# Reading a nanobody interface on a DUF6968 domain-containing protein

The target, a DUF6968 domain-containing protein from Pseudomonadota (possibly one domain of it): MAVGQLNQNWIAQRTLLAMDADGREFALTFGVGAPYETGTGECACAVLLDGLERAPHVLFGVDTWQALQLGVQFAIHMLQGFVAQGGQLLWPQEREPMAISELIPAMLPPLAR

The starting binder, a nanobody: EVQLVESGGGLVQTGGSLRLSCTASGSISSFFTMGWYRQVPGTQYELVAGIFGGGTIHYEDSVKGRFTISRDNAKNTLYLQMNSLKPEDTGMYYCAGQSFSGPSRSWGQGTQVTVSS

In silico complex, binder last:
């Protein structure tokens, strides 16, 4: 699927204020599109990372569930990498730091624990 | 960039076997998904067999029971064992993988498989 055609139907997204290690501020929008069957025996999910990447990425999975899962994981991974390189993510209006853990609910304990 | 190189293609009679190999220039353990794809010229490529995240293996319906995908991390190699080959298995076979360090899939150059009557 062509990159430009994928980004008309983002099903979830968020815009943050980003600050890189050099102090440069920019808007960072991340999100995922609806996962879909590619017609080649795979499923795909487009990932938006405007501000970090010039074009959306496409992640591939065995079904739409996995493709979506991988898309979300990839977005989180890219944000983690930005922070690990000295970047900061801020809530746009408050300009307060946002920890990546705020994007992911706390993991429920295993049933046997 | 990890590069992938396929080998093992060739001409084989109906009912024969081939084993394709895909060797990586770096560690294949970094790929969360790897697979074999095939294409007849002028058509869309299709997934033949894949190893997806969590170790899930998926085969295209037409090859189930005949083809086996496997992965040897120590040799940095993905394999496709193709048994009971049919003329409709003819095509260019590609190895591909995806990791989080490279959002675009890495593709090999392909190896031709031709199954004669």
């Amino acid at each position: 699927m062509a990159v430009g055609q994928l980004n008309q139907n983002w099903i979830a997204q968020r815009t943050l204020l980003a600050m890189d290690a050099d102090g440069r501020e920019f808007a960072l929008t991340f999100g995922v599109g609806a996962p879909y069957e590619t017609g080649t025996g795979e499923c795909a999910c487009a990932v938006l990372l405007d501000g970090l990447e010039r074009a959306p990425h496409v992640l591939f999975g065995v079904d739409t569930w996995q493709a979506l899962q991988l898309g979300v994981q990839f977005a989180i991974h890219m944000l983690q990498g930005f922070v690990a390189q000295g970047g900061q993510l801020l809530w746009p209006q408050e300009r307060e730091p946002m920890a990546i853990s705020e994007l992911i609910p706390a993991m429920l304990p295993p049933l046997a624990r | 960039e990890v590069q992938l190189v396929e080998s093992g293609g060739g001409l084989v009679q109906t009912g024969g076997s081939l084993r394709l190999s895909c060797t990586a220039s770096g560690s294949i353990s970094s790929f969360f998904t790897m697979g074999w794809y095939r294409q007849v010229p002028g058509t869309q490529y299709e997934l033949v067999a894949g190893i997806f995240g969590g170790g899930t293996i998926h085969y295209e319906d037409s090859v189930k029971g005949r083809f086996t995908i496997s992965r040897d991390n120590a040799k940095n190699t993905l394999y496709l064992q193709m048994n009971s080959l049919k003329p409709e298995d003819t095509g260019m076979y590609y190895c591909a993988g995806q990791s989080f360090s490279g959002p675009s899939r890495s593709w090999g150059q392909g190896t031709q498989v031709t199954v004669s009557s």

The target site has three parts: a loop at G39 to E42, a strand from H57 to G61 that leads into V62, and a helical surface bearing Q66, L70, Q73, F74 and H77. The nanobody's framework meets the loop, CDR2 lies near target V62 and Q66, and CDR1 and CDR3 reach both strand and helix.

Numbering runs sequentially along each chain rather than by an antibody scheme, and every mutation is in the binder. All structures and effects on binding are computed predictions, not measurements. Each variant is made from, and compared with, the best design so far, called the working design.

## CDR3 at the target's loop and helix

Is the R105→M variant predicted to out-bind the starting design?

Prediction: No, it falls short. Binder R105, in CDR3, forms a salt bridge with target E42 and rests against target F60. Methionine offers a long, flexible chain but no charge, so losing the ion pair is a likely cause. The variant cannot be placed reliably on the target, and R105 stays.

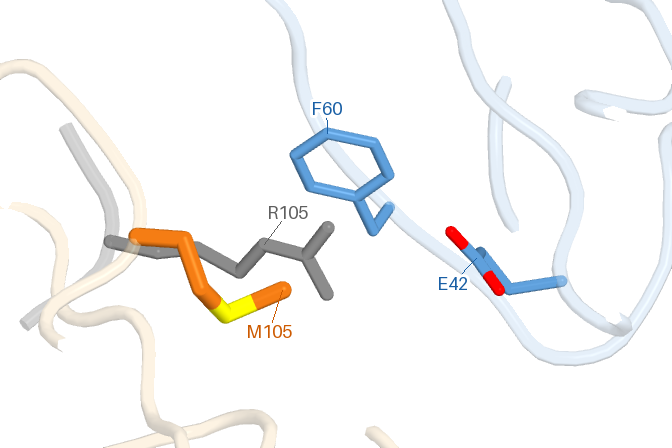
R105→M beside target E42 and F60, with the old side chain gray, the new one orange and target residues blue. Here and below, any dashes link polar atoms that lie close in one sampled model; the description keeps to bonds found in a majority of the models.

Compare F100→P with the working design: which is expected to bind more tightly?

Prediction: The working design. Binder F100, also in CDR3, lays its ring against target L70, Q73, F74 and H77. Proline cannot cover as much of that helical surface, and it restricts the loop's backbone. Either effect could matter, but the variant's position is too uncertain to tell.

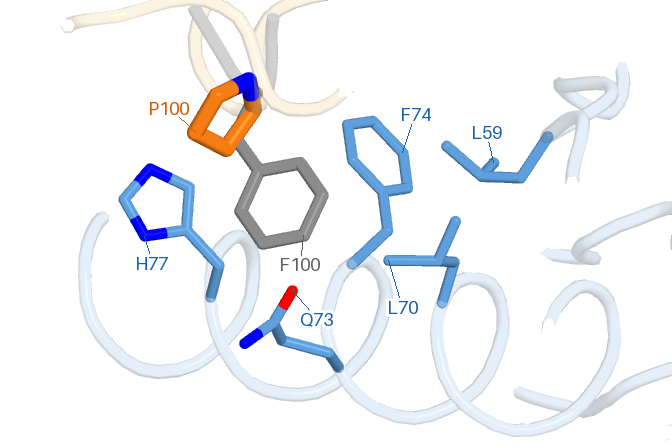
F100→P with target L59, L70, Q73, F74 and H77.

## CDR2 near target G41 and V62

Is H58→K a predicted gain, loss or neutral change for binding?

Prediction: Gain. Binder H58 touches target V62. Lysine keeps that contact and adds a hydrogen bond to the backbone of target G41, plausibly because its longer chain can carry a donor over to the loop. Elsewhere, binder T33 gains a hydrogen bond to the backbone of target F60, and binder F52 now meets target E42. K58 joins the working design.

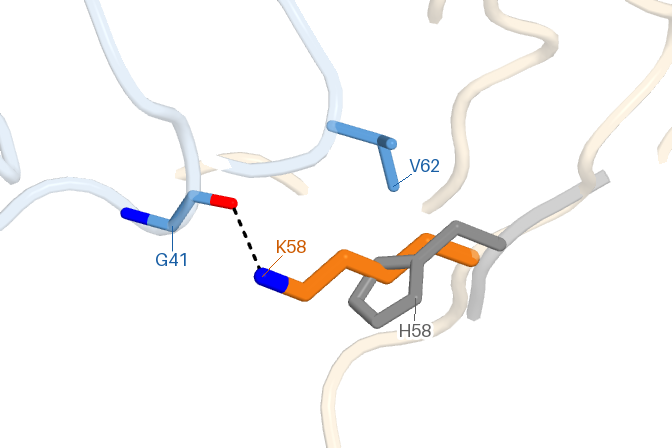
H58→K with target G41 and V62.

## The CDR loops across the site

Can K58→N + F100→L beat the working design in predicted binding?

Prediction: No, it falls far short. Asparagine may be too short to reach the backbone of target G41 as lysine does, while leucine remains hydrophobic but gives up the flat ring against the helix. No dependable bound arrangement emerges, and the two effects cannot be separated.

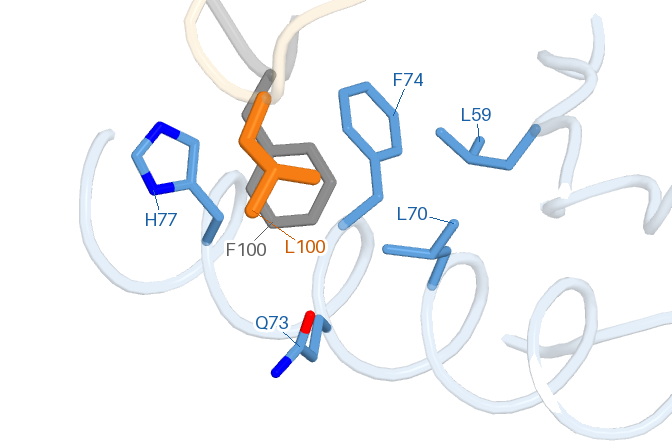
F100→L among target L59, L70, Q73, F74 and H77.

Which is modelled as the tighter binder, G53→S + F100→N + R105→M or the working design?

Prediction: The working design, by a wide margin. Binder G53, in CDR2, hydrogen-bonds through its backbone to target Q66, and whether serine preserves this is unknown because the variant has no trustworthy placement. R105→M is already unfavorable alone. Putting a small polar amide at position 100, opposite target L70 and F74, probably adds to the cost.

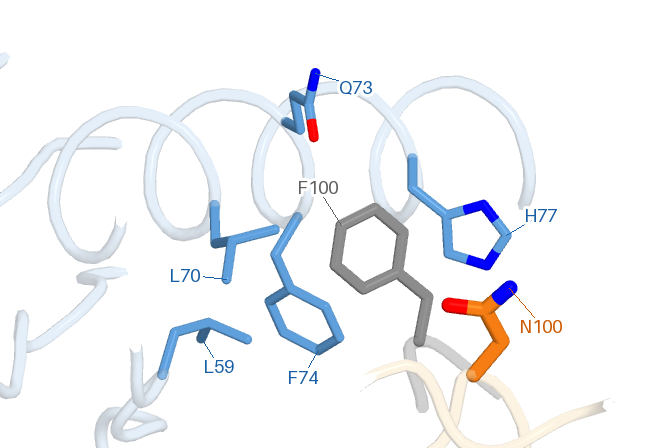
F100→N facing target L59, L70, Q73, F74 and H77.

How should G53→A + T56→S + R105→F be labelled for predicted binding: gain, loss or neutral?

Prediction: Loss, and a large one. Alanine adds a methyl where the binder's backbone meets target Q66, and serine removes one from binder T56, a CDR2 residue touching target V62. Phenylalanine cannot replace the salt bridge to target E42. That lost charge is a reasonable suspect, though the modelled complex is too uncertain to confirm it.

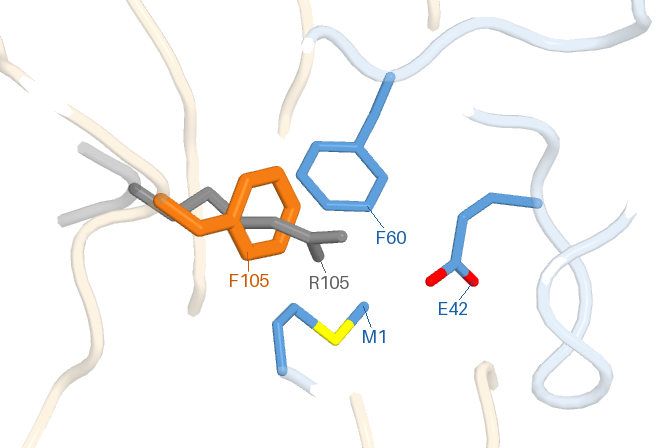
R105→F near target E42 and F60.

Is T33→D + F100→N + R105→L expected to out-bind the working design?

Prediction: No, it does far worse. Binder T33, in CDR1, hydrogen-bonds to the backbone of target F60. Aspartate brings a negative charge there, just as leucine removes the positive partner of target E42 and asparagine replaces the ring on the helix. All three could hurt, and there is no reliable structure to show which matters most.

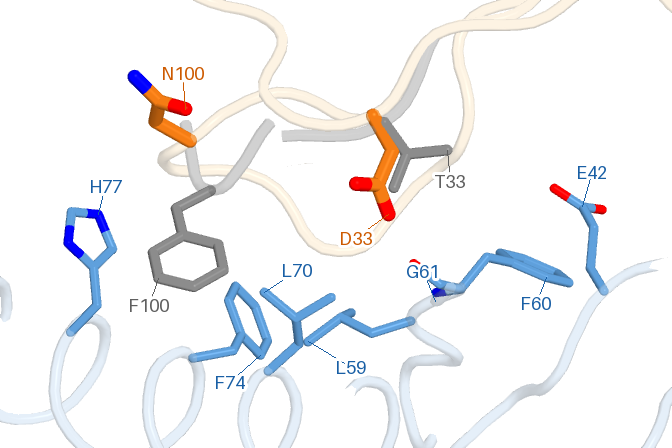
T33→D and F100→N, laid onto the earlier design's pose, with target residues including E42, F60, L70 and F74.

## CDR2 around target V62 and Q66

Set G53→Y + S104→P beside the working design: which has the stronger predicted binding?

Prediction: The variant. Binder Y53 keeps the backbone hydrogen bond to target Q66 and adds a ring that lies against target Q66 and L70. In CDR3, S104 has no consistent target contact and P104 only grazes target H57, though proline may stiffen the loop. Binder L47 loses its contact with target E42. The benefit could come from new packing, a steadier loop or both, and the two mutations are carried forward.

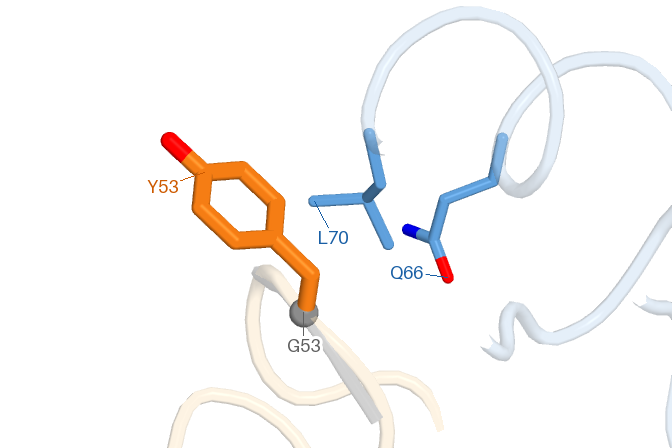
G53→Y with target Q66 and L70.

Does T56→I count as a gain, a loss or neutral in computed binding?

Prediction: Neutral. In the current working design, binder T56 only brushes target V62. Isoleucine settles against that valine, a natural hydrophobic pairing, yet the fuller contact brings no clear advantage. The working design keeps T56.

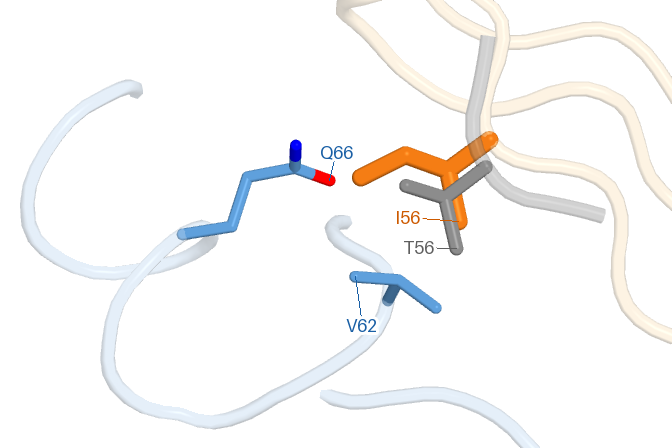
T56→I beside target V62 and Q66.

Can F52→N improve on the working design's predicted binding?

Prediction: No, it falls well behind. Binder F52, in CDR2, spans target E42, G61 and V62, covering the place where the loop meets the end of the strand. A small polar side chain probably cannot fill that space, and the variant finds no convincing position on the target. Here the large loss traces to a single mutation.

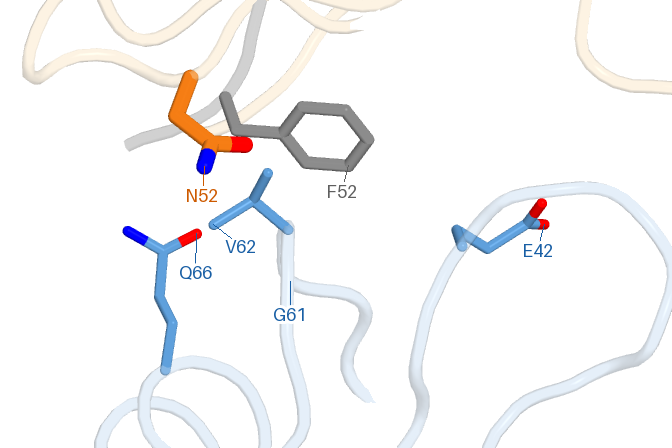
F52→N, overlaid on the earlier design's pose, with target E42, G61, V62 and Q66.

## CDR2 and CDR3 along the helix

Which is expected to hold the target more tightly, F52→T + Y53→L + F100→S or the working design?

Prediction: The working design, by far. The binder gives up aromatic rings at target G61 and V62, at target Q66 and L70, and over the target patch of L59, L70, Q73, F74 and H77. Smaller replacements probably leave these surfaces poorly covered, although their contacts cannot be assigned with confidence.

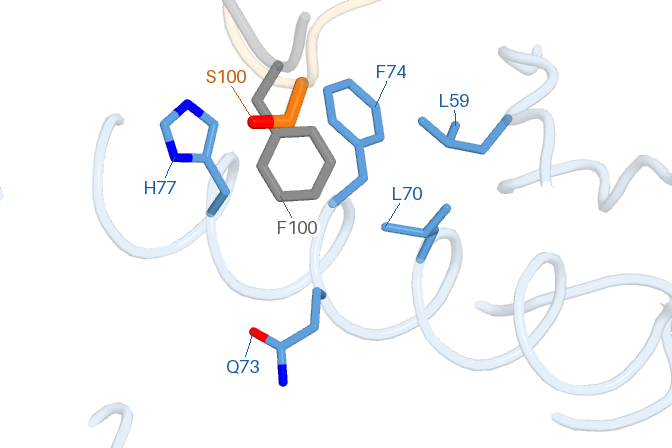
F100→S, set onto the earlier design's pose, with target L59, L70, Q73, F74 and H77.

For predicted binding, is Y53→W + F100→Q a gain, a loss or neutral?

Prediction: Loss. Binder W53 retains the backbone bond to target Q66 and the contact with target L70, but no longer packs against Q66. Binder Q100 merely skims target F74 and H77, whereas phenylalanine covers both and reaches target L59, L70 and Q73. The thinner coverage at position 100 seems the likelier cause, but tryptophan may contribute.

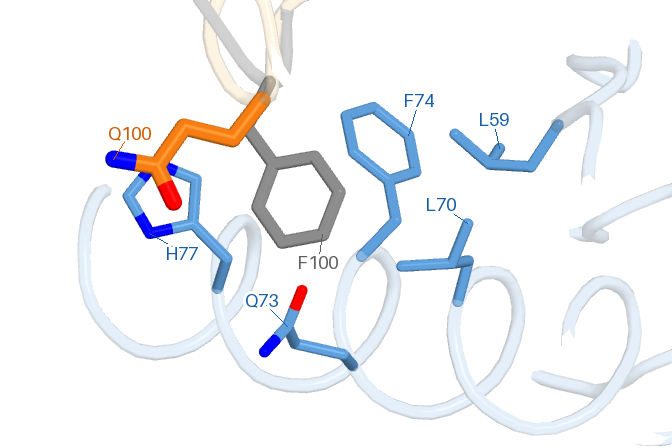
F100→Q opposite target L59, L70, Q73, F74 and H77.

Is Y53→N + P104→F modelled to out-bind the working design?

Prediction: No, it falls short. Binder N53 keeps the backbone bond to target Q66 and still touches target L70, but loses tyrosine's packing against Q66. Binder F104 finds no lasting partner, so the loop may surrender proline's rigidity for nothing. The framework contact between binder Y45 and target T40 also disappears.

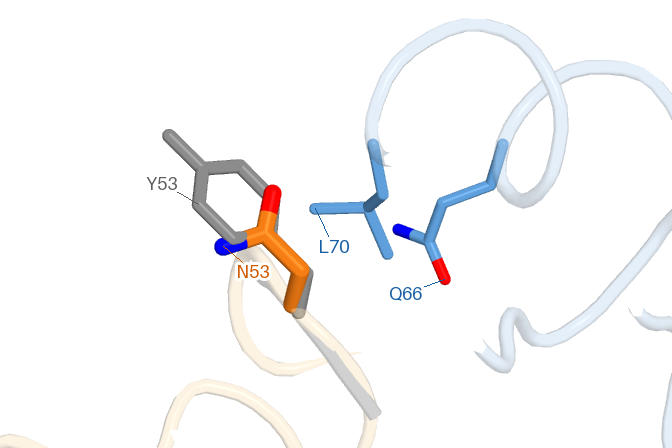
Y53→N next to target Q66 and L70.

Compare Y53→R + P104→L + R105→K with the working design: which is predicted to bind more tightly?

Prediction: The working design, by a large margin. The local contacts do not explain this. Binder R53 stops packing against target Q66, but keeps the backbone bond, touches target L70 and adds a hydrogen bond to target Q73. Binder L104 meets target H57, L59 and F74, while binder K105 preserves the salt bridge to target E42 and the contact with F60. Binder K58 even gains a bond to the backbone of target V62.

Elsewhere, however, binder Q44 and Y45 lose target T40, and binder P103 loses target H57. This may mean the nanobody sits less well as a whole.

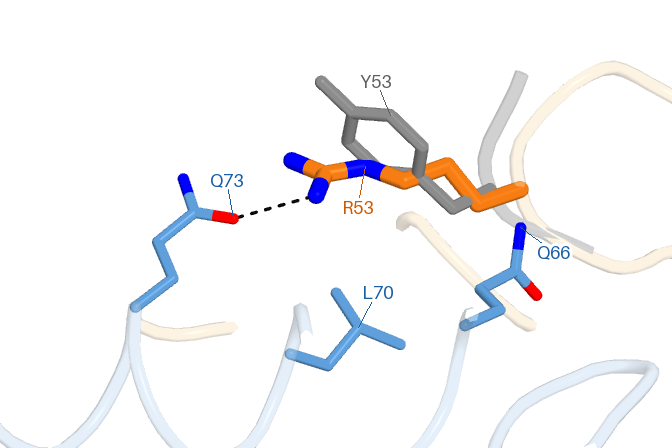
Y53→R with target Q66, L70 and Q73.

Which label fits the expected binding of Y53→F + K58→H: gain, loss or neutral?

Prediction: Loss. Binder F53 holds the backbone bond to target Q66 and the contact with target L70, without packing against Q66. Histidine at binder position 58 forfeits the hydrogen bond to target G41 and only lightly touches G41 and V62. This agrees with the earlier preference for lysine, although removing tyrosine's hydroxyl may also matter.

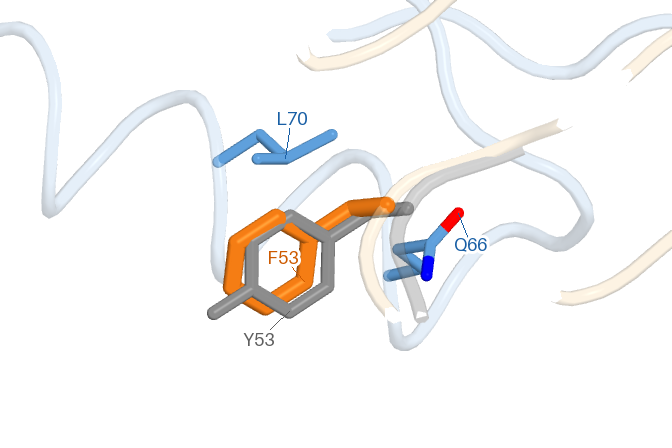
Y53→F alongside target Q66 and L70.

## The CDR loops near target L70 and V62

Can F32→L + T56→I + G102→S surpass the working design in predicted binding?

Prediction: Yes, it can. In CDR1, F32 rests against target L59 and L70, whereas L32 scarcely reaches L70. Binder I56 makes fuller contact with target V62, and position 102 in CDR3 has no regular target contact as either glycine or serine. Binder Q98 gains packing against target F60, while binder Y53 and F100 lose their packing against target Q66 and L70, respectively.

These contacts offer no clear explanation. Since T56→I is neutral alone, the gain presumably involves one or both of the other mutations, perhaps through loop shape. All three are kept.

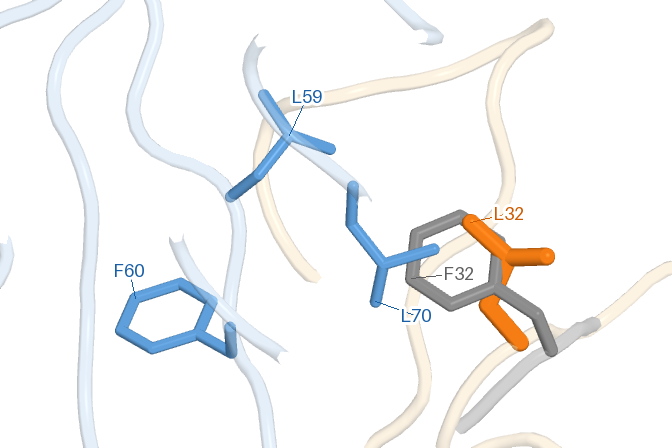
F32→L with target L59, F60 and L70.

## The whole interface

The best design overall: EVQLVESGGGLVQTGGSLRLSCTASGSISSFLTMGWYRQVPGTQYELVAGIFYGGIIKYEDSVKGRFTISRDNAKNTLYLQMNSLKPEDTGMYYCAGQSFSSPPRSWGQGTQVTVSS

It carries F32→L + G53→Y + T56→I + H58→K + G102→S + S104→P. It is predicted to bind far better than the starting nanobody, and its interface is modelled with confidence.

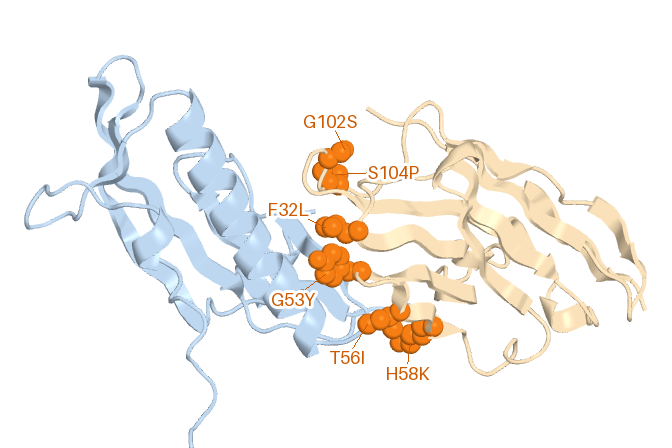
The final complex, with the target pale blue, the binder pale orange and the side chains that differ from the start as orange spheres.

What does this target want from a binder? The predictions favor phenylalanine at binder position 52, over target E42, G61 and V62, and at position 100, over target L59, Q73, F74 and H77. They also favor long, basic side chains facing the target's loop: binder R105 paired with target E42, and binder K58 reaching the backbone of target G41. Each of these positions has support from a single mutation.

Binder Y53 and P104 are favored as a pair, and L32, I56 and S102 as a group. The modelled interface also includes binder Q98, bonded to the backbone of target V58 and F60, and framework residues Y37, Q44, Y45 and L47 along target T40 to E42, though no variant mutates them.

The predictions argue against shrinking binder F52 or F100, making either polar, removing the charge at position 105 or shortening K58. They also caution against judging a mutation by its new contacts alone, since a variant can add local interactions, lose the framework's contacts with target T40 through Q44 and Y45, and fare much worse.